# Fitting a minibinder to DNA polymerase III subunit chi

The binder covers a loop-rich surface of DNA polymerase III subunit chi from Methylococcaceae, where a tryptophan and two phenylalanines lie among acidic side chains. Two helices of the 93-residue minibinder face this patch. All structures and binding effects here are computed, not measured.

Target sequence: MTRVDFYLLPTSDARERLVWVCRLAEKAYRGGHRIHIHSRDGAEAQVLDDLLWSFRASSFVPHLRLGAAEPDEFTPVTLGQGDQRPEDCDVLINLAPAIPEWNGRFQRIAELVPQGDEERHMSREHFRQYKALGYQLETHDLETAPPMNG

Starting binder: SEEELLEKLKLILETLEKKYNKLVKSLEEEDTEKAKRVVKMIERYYEQIKKMPLQTKVVKDILEILEIVINHPEKAEEYKEEFLELVEEVKAQ

In silico complex, binder last:
């Protein structure tokens, strides 16, 4: 059964949201998971592509954009947008305004919700849709800010 | 810190070693499309290493081999032993 985690971020800044995405992807990668990050568009996916290399000095998160190269066992993180479908991933990090139609293929879905009325409205729409699908939902309040030093 | 950068470099090189081997295998199997995709991934790691502050002689030698292989993938087998030796030298640091 798919589990959905909503992370309520302590920021309204788009760049800081993407840093949180990178941290979550790194944590899941280190936990042995294969992750797909689905962006609203190609510009966001490109920013994430660059950011995953550098968001933390010691980090290494093997990743690629779908269509640019083929995923393998040594590159467990994929970035995509639009109609691009991941293969063999067990975690979805959804940044798109719509829930992908293939959402049921994942063991876990993460939604990262920045501060702001529109963002919170979209989050509530997604929450209702996941609930209607019968998924287990949990909300995590991260207003204590991201701990940069652990 | 310099220790953190060295550890990141070692992790990058571990993955790159596997991609290098995959390139050689793809070319032996005459899978040209797979080889092209692996070369693109190798180029991504090459660019990341090139941006790092740790530019020792060993690192520069690794980058030189990678540049040759990126531009002339058919030479990958020829440089494989030297590439692996250089990677091991970094890992020993």
């Amino acid at each position: 059964m798919t589990r959905v985690d909503f992370y309520l971020l302590p920021t309204s800044d788009a760049r800081e949201r993407l840093v949180w995405v990178c941290r979550l992807a790194e944590k899941a990668y280190r936990g042995g998971h294969r992750i797909h990050i689905h962006s609203r568009d190609g510009a966001e996916a490109q920013v994430l592509d660059d950011l995953l290399w550098s968001f933390r000095a010691s980090s290494f998160v093997p990743h690629l954009r779908l269509g640019a190269a083929e995923p393998d066992e040594f590159t467990p993180v994929t970035l995509g947008q639009g109609d691009q479908r991941p293969e063999d991933c067990d975690v979805l990090i959804n940044l798109a305004p719509a829930i992908p139609e293939w959402n049921g293929r994942f063991q876990r879905i993460a939604e990262l919700v920045p501060q702001g009325d529109e963002e919170r409205h979209m989050s509530r729409e997604h929450f209702r849709q996941y609930k209607a699908l019968g998924y287990q939902l949990e909300t995590h309040d991260l207003e204590t800010a991201p701990p940069m030093n652990g | 810190s310099e220790e953190e950068l060295l550890e990141k470099l070692k992790l990058i090189l571990e993955t790159l070693e596997k991609k290098y081997n995959k390139l050689v295998k793809s070319l032996e199997e005459e899978d040209t499309e797979k080889a092209k995709r692996v070369v693109k991934m190798i180029e991504r790691y090459y660019e990341q290493i090139k941006k790092m502050p740790l530019q020792t002689k060993v690192v520069k030698d690794i980058l030189e081999i990678l540049e040759i292989v990126i531009n002339h993938p058919e030479k990958a087998e020829e440089y494989k032993e030297e590439f692996l030796e250089l990677v091991e030298e970094v890992k020993a640091q």

Every swap is made in the binder, and each mutant is compared with its parent, the best design up to that point.

## Arginine 44 to lysine and tyrosine 45 to lysine

On the second helix, Arg44 forms a salt bridge with the target's Asp49, hydrogen bonds to His63 and touches Trp53. Its neighbor Tyr45 rests against the target's Trp53 and Phe60. With lysine at both positions, is the mutant or the parent predicted to bind more tightly?

The parent, by far, so it stays. The mutant cannot be placed reliably on the target. Losing both an aromatic ring and arginine's branched hydrogen-bonding tip may remove an anchor, though the two effects cannot be separated.

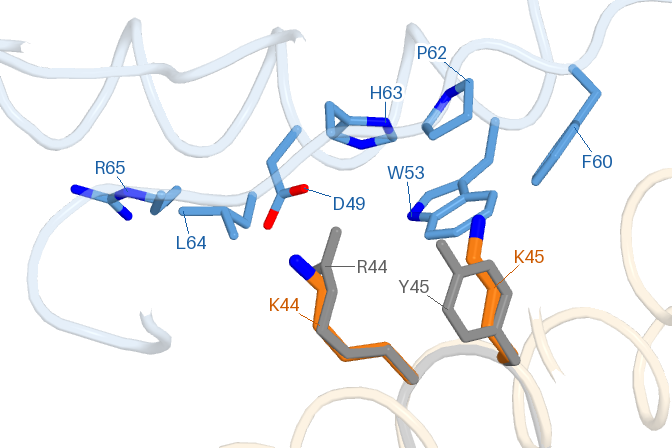
Arginine 44 and tyrosine 45 to lysine, overlaid on the parent's pose, with old side chains gray, new ones orange and target residues, including Asp49, Trp53, Phe60 and His63, blue. In every panel, a dashed line is a polar contact in that particular model; the text goes by what most predictions agree on, which may be fewer bonds.

## Arginine 37 to methionine

Arg37, also on the second helix, touches the target's Ala69 and pairs with Glu70. How does predicted binding shift, if at all, with methionine here?

It hardly shifts, and the parent is kept. Methionine still touches Glu70, so the salt bridge seems dispensable in this design.

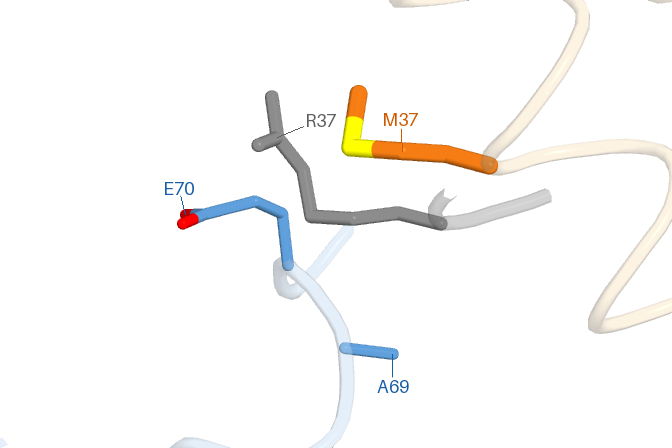
Arginine 37 to methionine, with the target's Ala69 and Glu70.

## Lysine 18 to glutamate

Lys18, on the first helix, lies against the target's Phe74. Would you expect reversing its charge to be beneficial, detrimental or neutral?

Neutral, in the prediction, so the swap is dropped. Glutamate also meets Phe74, suggesting that the flexible stem matters more than the charge at its tip.

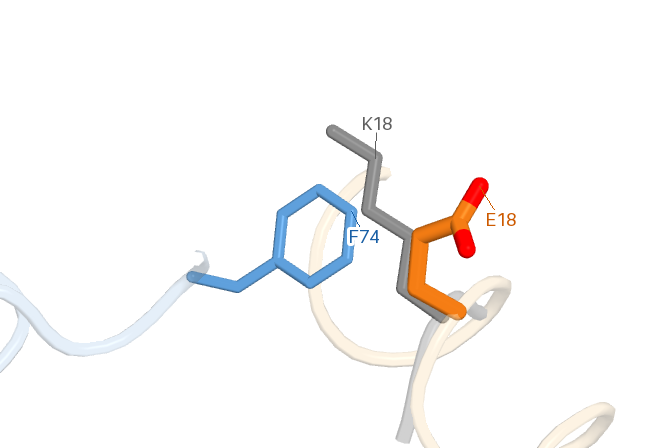
Lysine 18 to glutamate, with the target's Phe74.

## Leucine 11 to methionine

Leu11, on the first helix, touches the target's Phe60. Is predicted binding lower or higher with methionine?

Essentially the same, and the parent stands. Methionine keeps the contact, probably because it offers a similar amount of nonpolar surface.

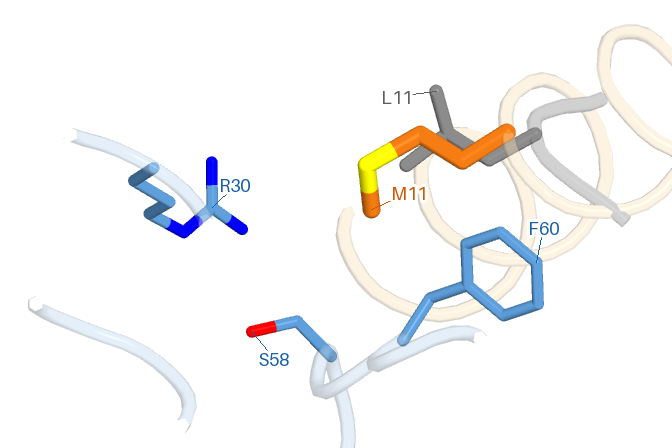
Leucine 11 to methionine, with the target's Arg30, Ser58 and Phe60.

## Leucine 11 to arginine and arginine 44 to isoleucine

This mutant replaces both the leucine beside the target's Phe60 and the arginine that links to Asp49, Trp53 and His63. Which is predicted to bind more tightly, mutant or parent?

They look equivalent, so the parent remains. Arg11 still reaches Phe60, though it nears the target's like-charged Arg30, and Ile44 only grazes Trp53. The binder's Lys22 gains a salt bridge to the target's Glu73, which may compensate. Arg44 appears replaceable here, hinting that Tyr45 was the costlier loss in the double lysine mutant.

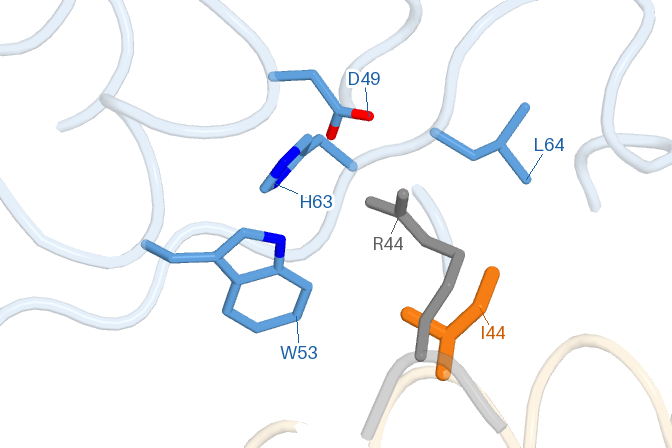
Arginine 44 to isoleucine, with the target's Asp49, Trp53, His63 and Leu64.

## Lysine 19 to histidine and glutamine 48 to arginine

On the first helix, Lys19 pairs with the target's Asp72 and hydrogen bonds to Thr75. On the second, Gln48 touches the target's Trp53. How do the two swaps shift predicted binding?

Sharply upward, and this mutant becomes the parent. His19 hydrogen bonds to Asp72 and meets the target's Phe74, while Arg48 stays against Trp53 and adds a salt bridge to Asp50. The binder's Lys22 also picks up Glu73 and Phe74. A ring beside Phe74 and a positive charge beside an acid could each help, and neither can take sole credit.

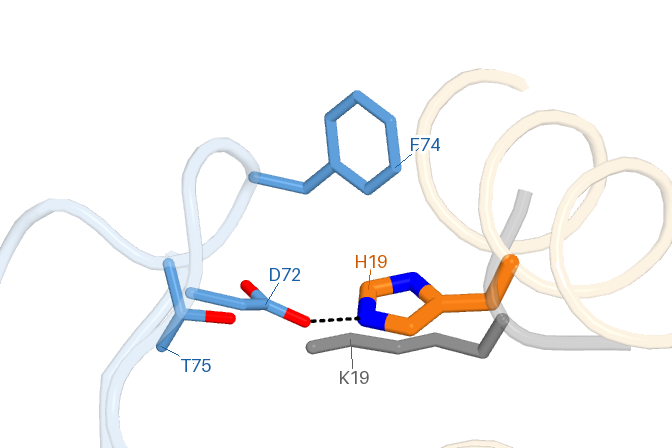
Lysine 19 to histidine, with the target's Asp72, Phe74 and Thr75.

## Histidine 19 to tyrosine

His19 now bonds to the target's Asp72 and touches Phe74. Is tyrosine here beneficial, detrimental or neutral?

Beneficial, by the prediction, and it is carried forward. Tyr19 lies against Asp72 and Phe74 and hydrogen bonds to both Asp72 and Thr75. The binder's Tyr45 gains a bond to Thr75 too. Tyrosine's longer reach probably lets it combine ring contact with bonds to both polar partners.

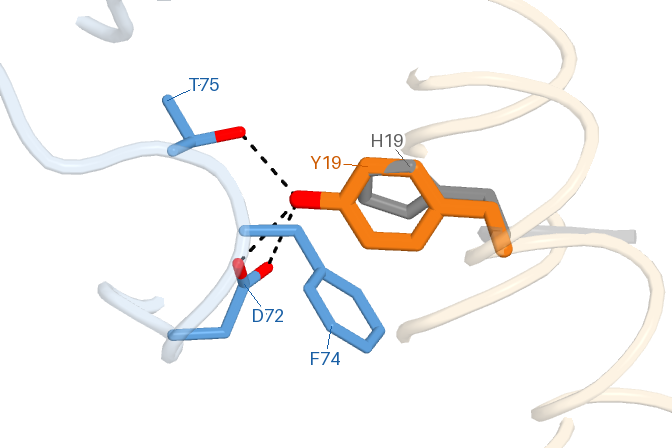
Histidine 19 to tyrosine, with the target's Asp72, Phe74 and Thr75.

## Lysine 18 to phenylalanine

Lys18 still leans on the target's Phe74. Is predicted binding lower or higher with an aromatic ring in its place?

Much lower, so lysine stays. Phe18 touches Phe74, but the binder's Tyr19 loses that contact, and Lys22 trades the target's Glu73 for Asp72. Since flexible glutamate was tolerated earlier, the rigid ring may be crowding its neighbors.

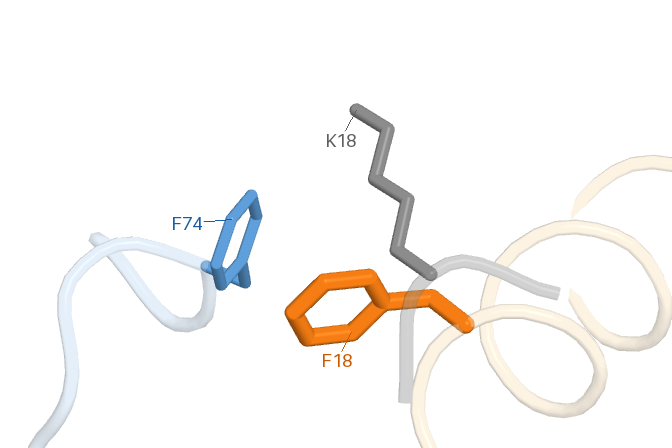
Lysine 18 to phenylalanine, with the target's Phe74.

## Glutamate 7 to glutamine and tyrosine 19 to glutamate

Glu7, early in the first helix, touches the target's Ser58, while Tyr19 engages Asp72, Phe74 and Thr75. After both swaps, does mutant or parent have the tighter predicted binding?

The parent does, and it is kept. Gln7 preserves the Ser58 contact. Glu19 still meets Phe74 but loses both hydrogen bonds and brings a negative charge close to Asp72, making it the likelier cause.

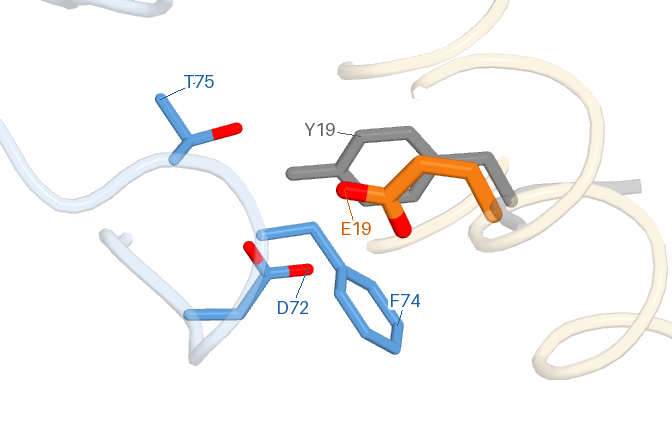
Tyrosine 19 to glutamate, with the target's Asp72, Phe74 and Thr75.

## Glutamate 7 to aspartate

Here the side chain touching the target's Ser58 is shortened by one carbon. Does predicted binding shift?

Not appreciably, and the parent is unchanged. Asp7 has no consistent contact with the target, suggesting that the touch on Ser58 contributes little.

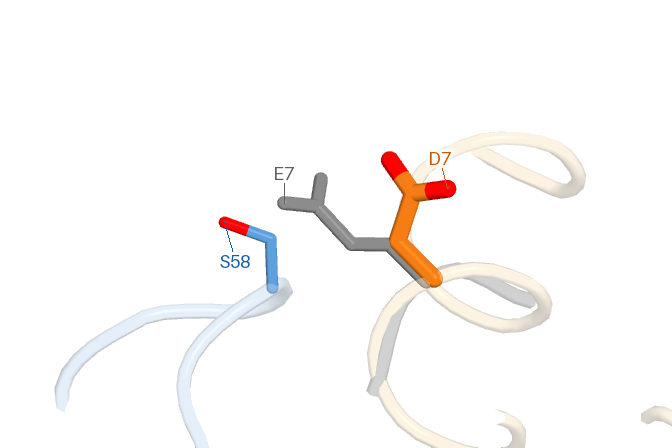
Glutamate 7 to aspartate, with the target's Ser58.

## Tyrosine 19 to valine

Tyr19 spans the target's Asp72, Phe74 and Thr75. Would you call a small, nonpolar valine beneficial, detrimental or neutral?

The prediction is strongly detrimental, so tyrosine stays. Val19 keeps only Phe74, and the binder's Tyr45 loses its contacts with the target's Trp53 and Thr75. Nonpolar contact alone seems insufficient here, without the length and hydroxyl to bond across the loop.

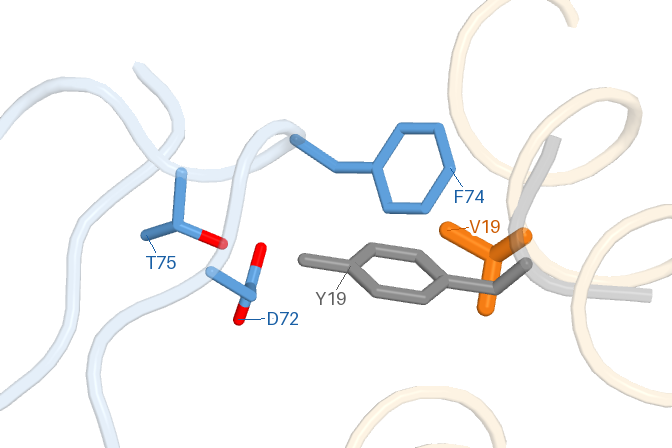
Tyrosine 19 to valine, with the target's Asp72, Phe74 and Thr75.

## Threonine 15 to glycine and tyrosine 19 to lysine

Thr15 touches the target's Phe60, one helical turn from where Tyr19 meets Asp72, Phe74 and Thr75. Is predicted binding lower or higher after both swaps?

Far lower, and the parent holds. Gly15 makes no lasting contact, and Lys19 bonds to Asp72 and Thr75 but misses Phe74. Both of the target's phenylalanines lose cover, and glycine may also loosen the helix, so either swap could contribute.

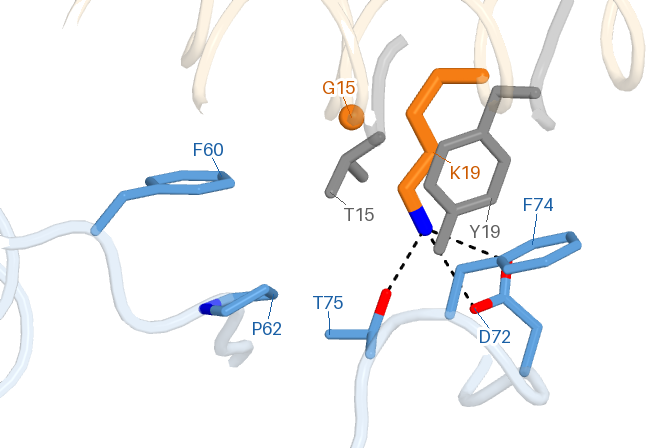
Threonine 15 to glycine and tyrosine 19 to lysine, with the target's Phe60, Pro62, Asp72, Phe74 and Thr75.

## Leucine 5 to glutamate

Leu5, near the start of the first helix, only brushes the target's Ala57. Which is predicted to bind more tightly, the glutamate mutant or its parent?

Neither, so the parent continues. Glu5 brushes Ala57 just as lightly, and the position is probably too peripheral for its chemistry to matter much.

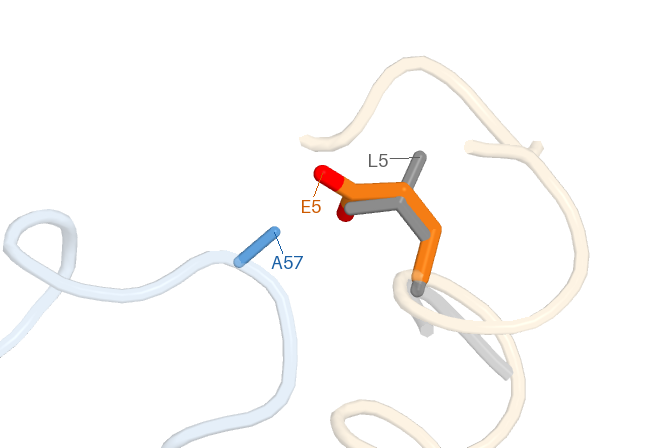
Leucine 5 to glutamate, with the target's Ala57.

## Isoleucine 12 to leucine

Ile12, on the first helix, sits against the target's Phe60. How does predicted binding respond to its isomer, leucine?

It barely moves, and isoleucine is retained. Leu12 reaches Trp53 as well as Phe60, while the binder's Tyr45 loses its bond to the target's Thr75. Either nonpolar shape seems to serve.

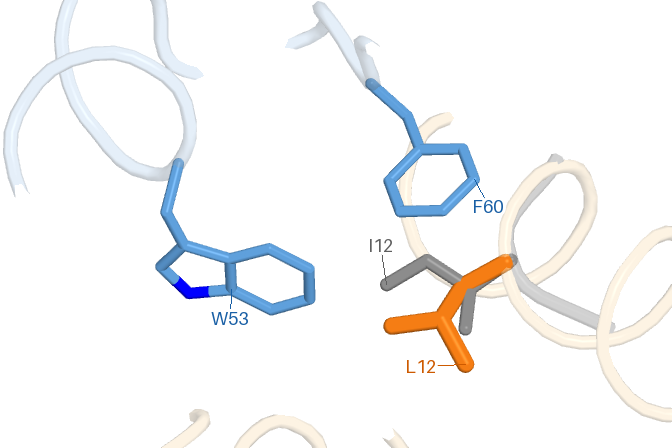
Isoleucine 12 to leucine, with the target's Trp53 and Phe60.

## Threonine 15 to valine

Thr15 meets the target's Phe60, and valine has nearly the same shape, with a methyl replacing the hydroxyl. Beneficial, detrimental or neutral?

Predicted to be beneficial, making this the new parent. Val15 keeps the Phe60 contact, and a fully nonpolar side chain probably suits that ring better. The binder's Tyr19 gains a bond to the backbone of the target's Thr75. Arg48 loses its salt bridge to the target's Asp50, so that pairing seems inessential.

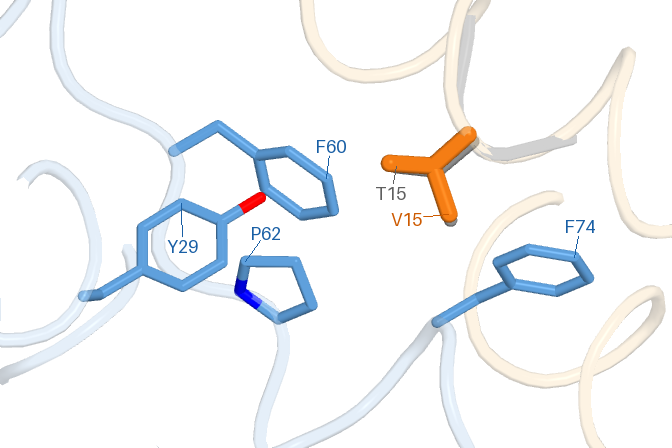
Threonine 15 to valine, with the target's Tyr29, Phe60, Pro62 and Phe74.

## Glutamate 4 to aspartate

Glu4 touches the target's Ala57 and Ser58 from the start of the first helix. Is predicted binding lower or higher with the shorter acid?

About the same, so the swap is not kept. Asp4 retains both contacts, suggesting that the extra length is unnecessary.

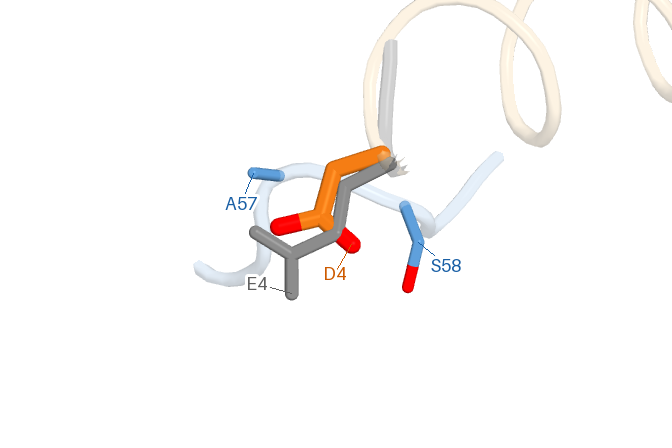
Glutamate 4 to aspartate, with the target's Ala57 and Ser58.

## Lysine 22 to tyrosine and tyrosine 45 to leucine

Lys22, on the first helix, pairs with the target's Glu73 and touches Phe74. Tyr45 lies against the target's Phe60 and Pro62 and hydrogen bonds to Thr75. Does the prediction favor mutant or parent?

The parent, by a wide margin, and it stays. Tyr22 keeps only Phe74, and Leu45 only Phe60. Losing a salt bridge, a hydrogen bond and the Pro62 contact together could explain the drop, but each swap's share is unknown.

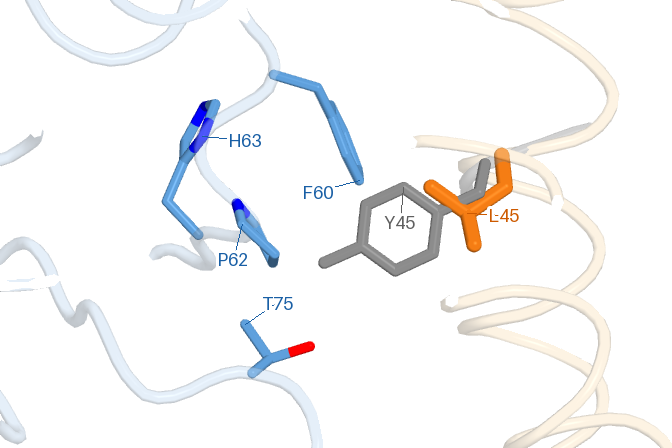
Tyrosine 45 to leucine, with the target's Phe60, Pro62, His63 and Thr75.

## Arginine 37 to methionine

In the current parent, Arg37 makes only glancing contact with the target's Glu70. How does methionine shift predicted binding in this setting?

Downward, so arginine stays. Met37 rests against Glu70, but the binder's Tyr19 and Met41 each lose a contact with the target's Thr75. The local contacts do not explain the drop. This swap was neutral in the starting design, so its effect seems to depend on the parent.

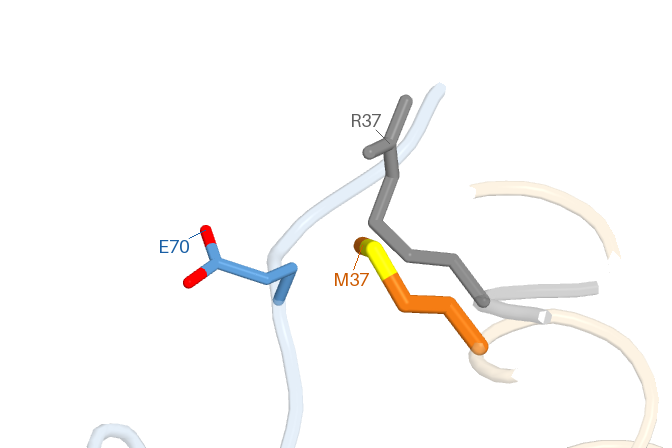
Arginine 37 to methionine, with the target's Glu70.

## What this target asks of a binder

The best design carries threonine 15 to valine, lysine 19 to tyrosine and glutamine 48 to arginine. It is predicted to bind far better than the start, with a confidently modelled interface.

Final binder: SEEELLEKLKLILEVLEKYYNKLVKSLEEEDTEKAKRVVKMIERYYERIKKMPLQTKVVKDILEILEIVINHPEKAEEYKEEFLELVEEVKAQ

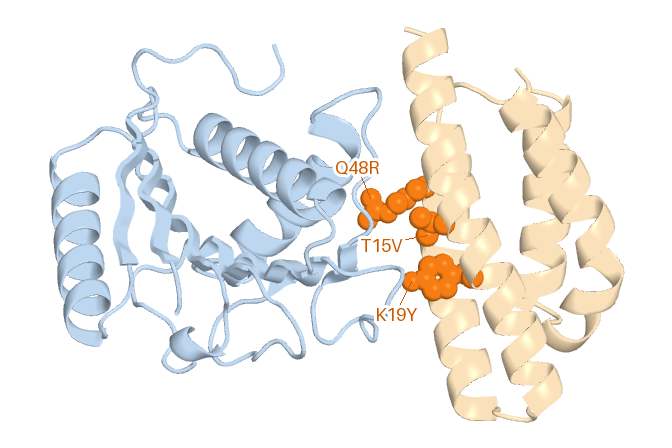
The final complex, with the target pale blue, the binder pale orange and side chains that differ from the start as orange spheres.

The predictions favor nonpolar cover for the target's Phe60, supplied by the binder's Leu11, Ile12 and Val15, with some freedom at 11 and 12. At binder position 19 they favor tyrosine, whose ring meets the target's Phe74 while it hydrogen bonds to Asp72 and Thr75. Flexible lysines at 18 and 22 also flank Phe74, the latter pairing with Glu73.

On the second helix, the predictions favor keeping Tyr45 against the target's Phe60, Pro62 and Thr75, and Arg48 against Trp53, though neither position was changed alone. The binder's Lys8 also holds Trp53, and Arg44 pairs with Asp49 but appears less critical. Binder positions 4, 5 and 7 tolerate the swaps tried singly there.

The predictions disfavor phenylalanine at binder position 18, valine at 19 and, in the refined design, methionine at 37. Paired swaps also caution against an acid facing the target's Asp72, glycine at binder position 15 and removal of the ring at 45.